The chemical problem at this site is how to cover a greasy patch that has charges mixed into it. The target is an asparaginase/glutaminase C-terminal domain-containing protein from a Thermoplasmatales archaeon. One of its helices presents Val90, Tyr92, Val93, Met96 and Trp97 alongside Glu89 and Lys94, with loops on either side. A binder has to bury the nonpolar surface without stranding the polar groups. All structures and binding outcomes here come from computational prediction, and none is measured.

Target sequence: MCEDVALVYFYPGMRADDIPEKKGIVIMGTGLGHVSKNLLSRLKELIENGSTVVMTSQCLYGRVNLNVYSTGRELLKIGVIPAEDMLPEVAYVKLMWVLAHAKDREEIKKLMLTNIAGEIGDRTLY

Starting binder, a three-helix minibinder of 66 residues: SARRVIDRRFAALEREFPGQRRLLRRIKRIAHEYIRLDGGSEAEARRVLRRLYPLQRRFMRARAAQ

In the starting model, the binder's helix 1 lies against target Leu7, Glu89 and Tyr92, with binder Arg9 forming a salt bridge to Glu89. Helix 2 covers target Val93 and Trp97, and helix 3 runs from Trp97 past Val90 to Leu60 and Tyr61. Each variant is built on the current lead and compared with it.

First comes L13Y, and predicted affinity for the target improves. Binder Leu13, in helix 1, only grazes target Glu89. Tyrosine reaches further, resting against Leu87 and Glu89 and hydrogen bonding to the latter. The likely advantage is that it offers both a ring for the nonpolar surface and a hydroxyl for the carboxylate. This variant becomes the current lead.

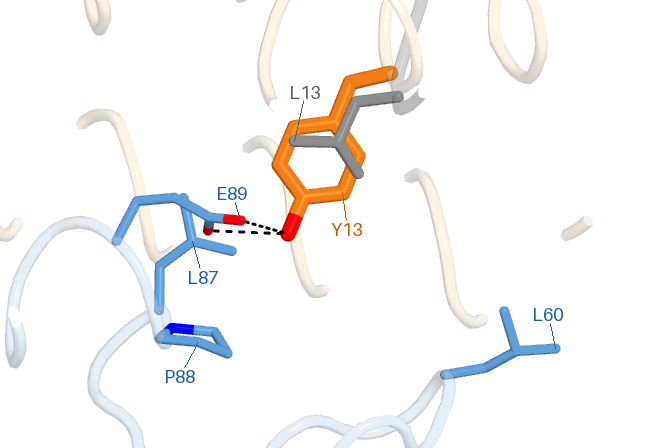
L13Y near target Leu87 and Glu89, with the old side chain in gray, the new one in orange and target residues in blue. Only one of the repeated predictions is pictured each time, with dashes for its possible hydrogen bonds; the text goes by what most predictions agree on, which may be fewer bonds.

Within helix 3, the E42D/Y53V change sharply decreases predicted affinity. Binder position 42 touches target Trp97 as either glutamate or aspartate. Binder Tyr53, however, lies against target Met86 and Val90 and hydrogen bonds to Lys94, whereas valine makes no lasting contact. The lost reach at 53 is the likelier cause, though the two mutations are not separated.

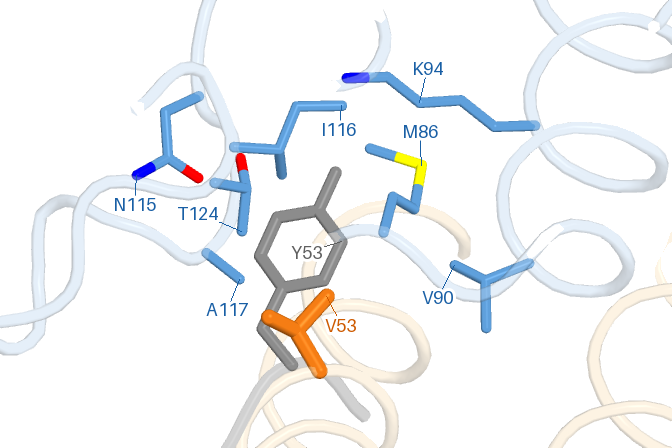
Y53V, with target Met86, Val90 and Lys94.

Let's talk about Y53F. It hurts predicted binding. The binder's ring still meets target Val90 and now also touches Lys94, Ala117 and Glu119, but the Met86 contact and the hydrogen bond to Lys94 are gone. In this setting, where the hydroxyl has a partner, the new contacts apparently do not make up for removing it.

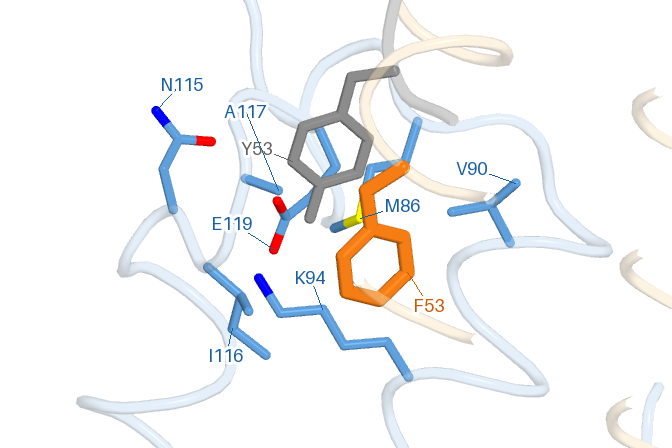
Y53F, with target Met86, Val90, Lys94, Ala117 and Glu119.

The binder carrying V5I/Y53V falls far short of the current lead in predicted binding. In the lead, Val5 of helix 1 touches target Tyr92, and Tyr53 bridges Met86, Val90 and Lys94. The variant cannot be placed reliably, so there are no new contacts to interpret. Both pairs containing Y53V fare badly, which casts suspicion on that valine without clearing Ile5.

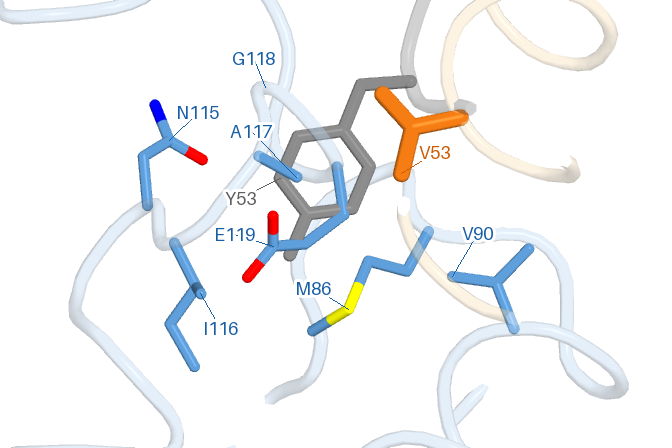
Y53V, with target Met86, Val90 and the loop from Asn115 to Glu119.

Should D38Y/L49I be adopted, the target is expected to be held more weakly. In the binder's loop before helix 3, Tyr38 keeps the contact and backbone hydrogen bond that aspartate makes with target Met1, and it adds Ala100. In helix 3, Leu49 touches target Lys94, but Ile49 loses steady contact. Isoleucine branches closer to the backbone and suits helices less well, so it may be the costly half of the pair.

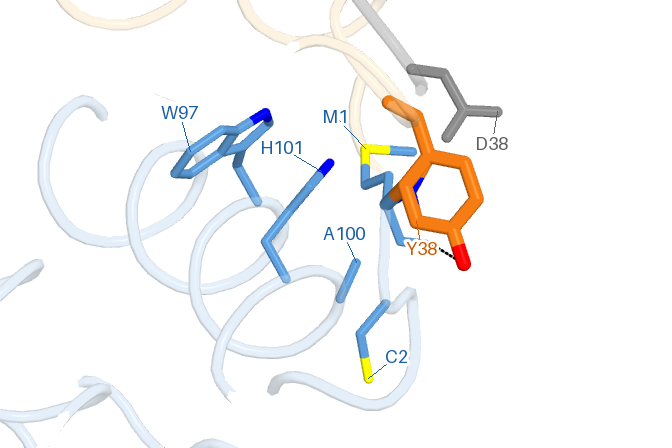
D38Y, with target Met1, Trp97, Ala100 and His101.

Here's what R9K/R46M does: it lowers predicted affinity a great deal. Binder Arg9 lies against target Leu7 and forms the salt bridge with Glu89. Lysine still touches Glu89 but loses both of those interactions. In helix 3, Met46 trades arginine's faint contact with target Thr114 for one with Asn115. Position 9 looks like the larger loss, suggesting that a positive charge cannot stand in for the length and forked shape of arginine.

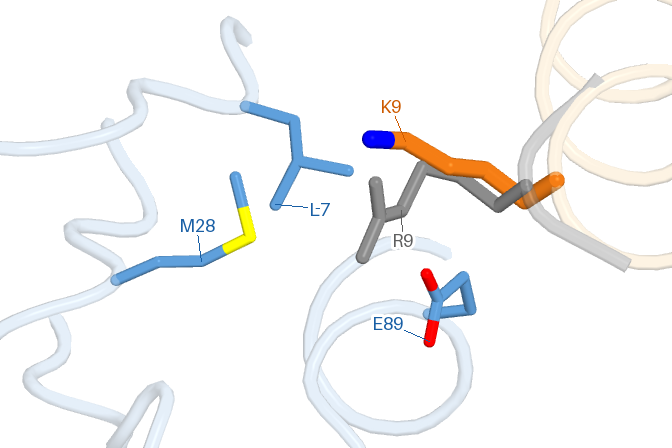
R9K, with target Leu7, Met28 and Glu89.

With D38G, predicted affinity is roughly maintained. Binder Asp38 touches target Met1 and hydrogen bonds to its backbone, and glycine still makes a hydrogen bond there, main chain to main chain. The side chain therefore seems dispensable at this loop position. The lead stays as it is.

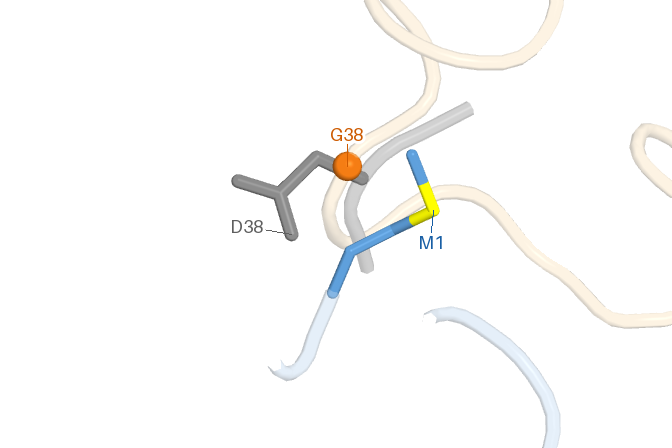
D38G, beside target Met1.

The Y13H/F59W change greatly decreases computed affinity. Binder His13 keeps the hydrogen bond to target Glu89 but gives up tyrosine's packing against Leu87 and Glu89. In helix 3, Trp59 touches target Leu87 just as phenylalanine does. Binder Tyr53 also loses its bond to target Lys94. A hydrogen bond alone may be too little at position 13, although the bulkier Trp59 could share the blame.

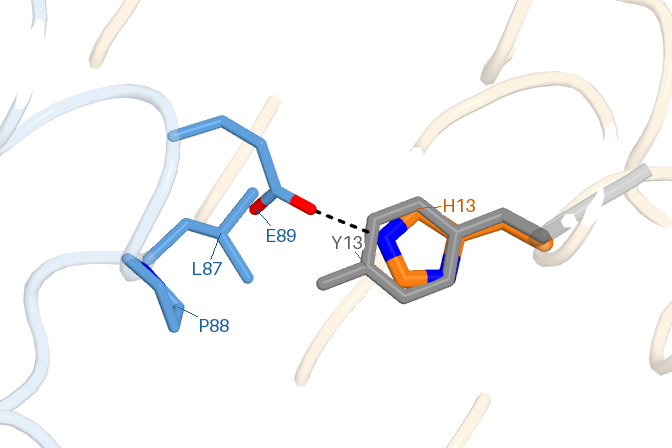
Y13H, with target Leu87, Pro88 and Glu89.

Consider L52Q, which badly hurts predicted binding. Binder Leu52, in helix 3, sits against target Val90, and with glutamine there the model finds no trustworthy arrangement of the complex. A polar amide is presumably a poor partner for valine, and it may also disturb the binder's own helix packing.

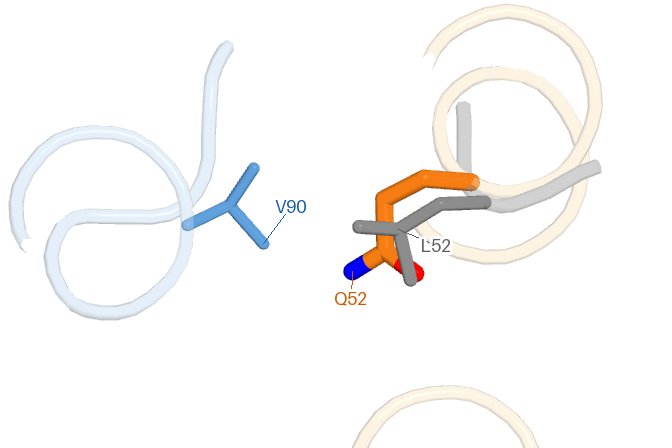
L52Q, beside target Val90.

Carrying R9Q, the binder is predicted to underperform the current lead by a wide margin. Glutamine cannot replace the salt bridge from binder Arg9 to target Glu89, and the binding position becomes too uncertain to read. This mutation stands alone, so it is direct evidence that the predictions depend on Arg9, consistent with the lysine variant.

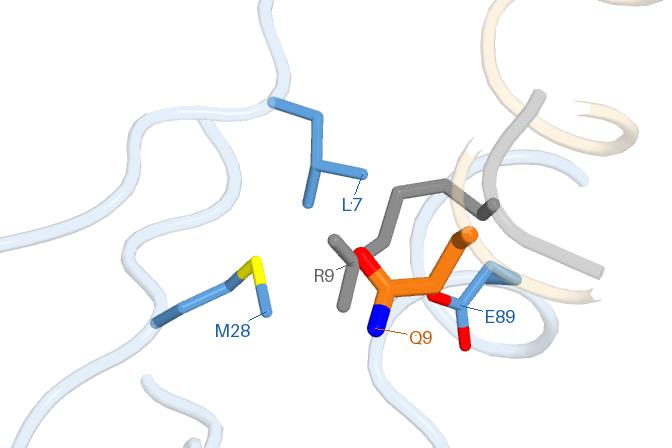
R9Q, with target Leu7, Met28 and Glu89.

If Y34F/R50E is adopted, the modelled hold on the target is tighter. In helix 2, Phe34 touches the same target residues as tyrosine: Met1, Val93, Lys94 and Trp97. In helix 3, Glu50 just brushes target Ile116, where arginine has no steady contact. These contacts do little to explain the gain. Shedding an unpaired hydroxyl could help, as could reducing the positive charge of an arginine-rich helix. Both mutations go into the current lead.

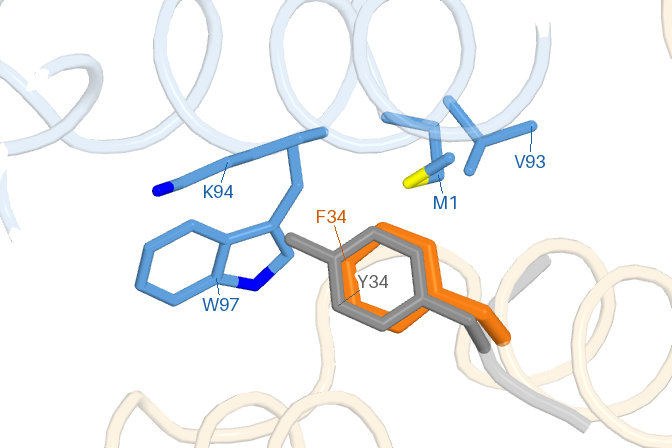
Y34F, with target Met1, Val93, Lys94 and Trp97.

As for A31I/I35L, it raises predicted affinity. Both positions are in the binder's helix 2. Ala31 makes no steady contact, whereas isoleucine reaches target Val93, and Leu35 keeps the Val93 contact that Ile35 makes. Fuller nonpolar cover of that valine plausibly outweighs the loss of a backbone hydrogen bond from binder Gly40 to target Trp97. The pair is carried forward, with neither mutation tested alone.

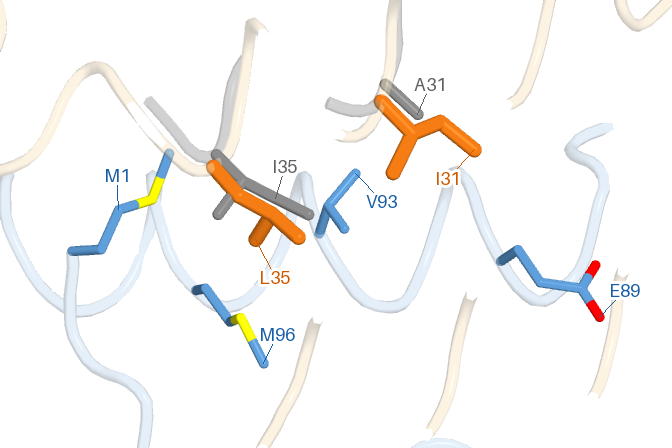
A31I/I35L, with target Met1, Glu89, Val93 and Met96.

Next is A45Q/E50R, and predicted affinity is about the same. In helix 3, Gln45 swaps alanine's contact with target Trp97 for contact with Met1 and a hydrogen bond to its backbone. Position 50 has no steady partner as either residue. The binder shifts, so that helix 1 gains contacts at target Gln58 and Leu60 and loses some at Tyr92 and Met96. These exchanges may cancel, and restoring Arg50 shows no clear cost in this pair. Neither mutation is kept.

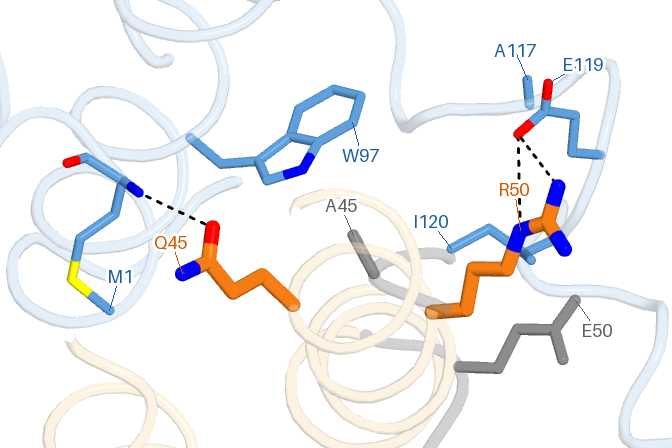
A45Q/E50R, with target Met1, Trp97, Ala117 and Glu119.

The F34E/R46H change does not appreciably alter computed affinity. Binder Glu34 keeps target Met1 and Val93 but loses Lys94 and Trp97, while binder His46 picks up Trp97, where arginine has no steady partner. The binder again shifts toward target Gln58 and Leu60. Covering Trp97 from helix 3 may compensate for the missing ring at 34. The lead is unchanged.

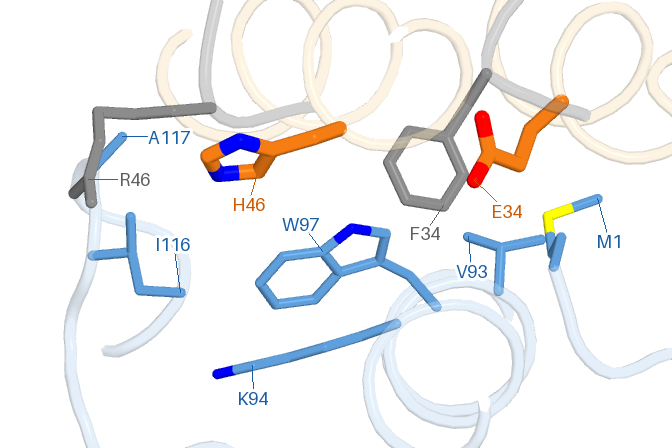
F34E/R46H, with target Met1, Val93, Lys94 and Trp97.

Now take R46E/Y53F. It helps predicted binding. Binder Glu46 lies against target Trp97, which Arg46 does not. Binder Tyr53 by now only grazes target Met86, whereas Phe53 settles among Val90, Lys94, Ile116, Ala117 and Glu119. The binder shifts too, letting its Arg9 hydrogen bond to the backbone of target Gln58.

Why the contrast with Y53F alone? Earlier, that mutation removes a hydrogen bond to Lys94, but this lead has none to lose. Glu46 and the shifted position may also contribute, so the credit belongs to the pair, which joins the current lead.

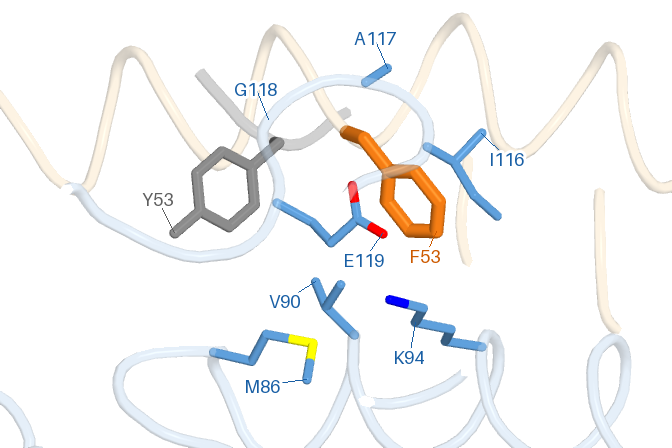
Y53F, with target Val90, Lys94, Ile116, Ala117 and Glu119.

The variant carrying F17Y/F59L roughly matches the current lead in predicted binding. In the loop after helix 1, Tyr17 touches target Leu60 and Tyr61 just as phenylalanine does. Binder Leu59 contacts target Tyr61 in place of Leu87, and binder Met60 takes up contact with both, while helix 1 loses some contact with Leu60 and Leu87. This looks like an even redistribution of packing, and it is not retained.

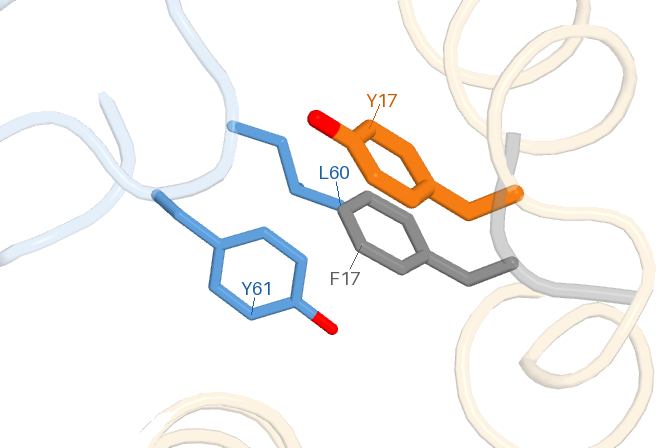
F17Y, with target Leu60 and Tyr61.

Should Y13W/E46D be adopted, the predicted hold on the target weakens. Binder Tyr13 touches target Leu60, Leu87 and Glu89 and hydrogen bonds to Glu89, while binder Glu46 touches Trp97. Neither replacement keeps a steady contact, and the binder docks differently. Tryptophan may be too bulky or aspartate too short, but the pair cannot tell us which.

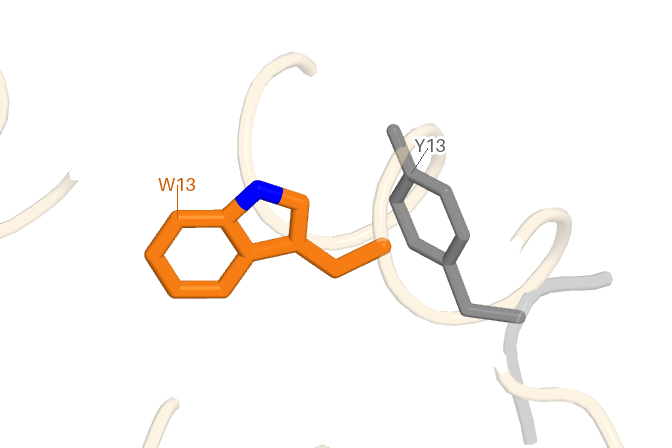
Y13W, with the old binder laid onto the new pose and no target residue close enough to be drawn.

The best design overall carries L13Y/A31I/Y34F/I35L/R46E/R50E/Y53F. It is predicted to bind far better than the starting binder, and its interface is modelled with confidence.

Final sequence: SARRVIDRRFAAYEREFPGQRRLLRRIKRIIHEFLRLDGGSEAEAERVLERLFPLQRRFMRARAAQ

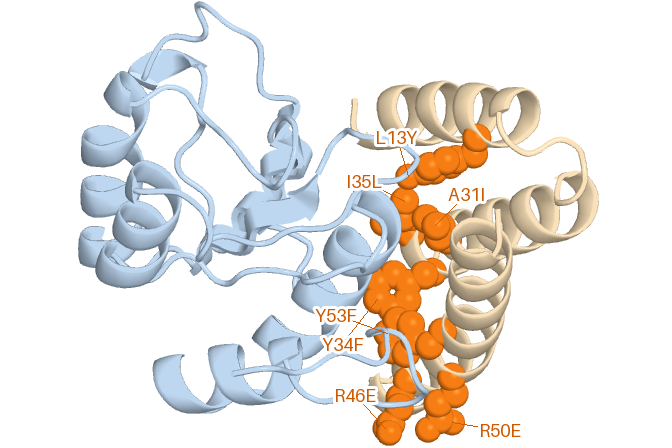
The final complex, with the target in pale blue, the binder in pale orange and side chains that differ from the start as orange spheres.

So what does this target want? The predictions favor two partners for its Glu89: arginine at binder position 9 for the salt bridge, and tyrosine at 13 for a hydrogen bond combined with packing over target Leu60 and Leu87. They favor nonpolar cover along the target's helix, with binder Ile31, Phe34 and Leu35 around the stretch from Glu89 to Met96, and leucines retained at 49 and 52. Binder position 53 appears to need an aromatic ring near target Val90 and Lys94. Tyrosine is preferred while its hydroxyl has a partner, and phenylalanine in the later setting, with binder Glu46 against target Trp97.

Binder position 38 tolerates glycine, and 17, 34, 45, 50 and 59 accept changes within the pairs tried. The predictions argue most directly against glutamine at 9 or 52. On the weaker evidence of paired mutations, they also disfavor lysine at 9, histidine or tryptophan at 13, isoleucine at 49 and valine at 53.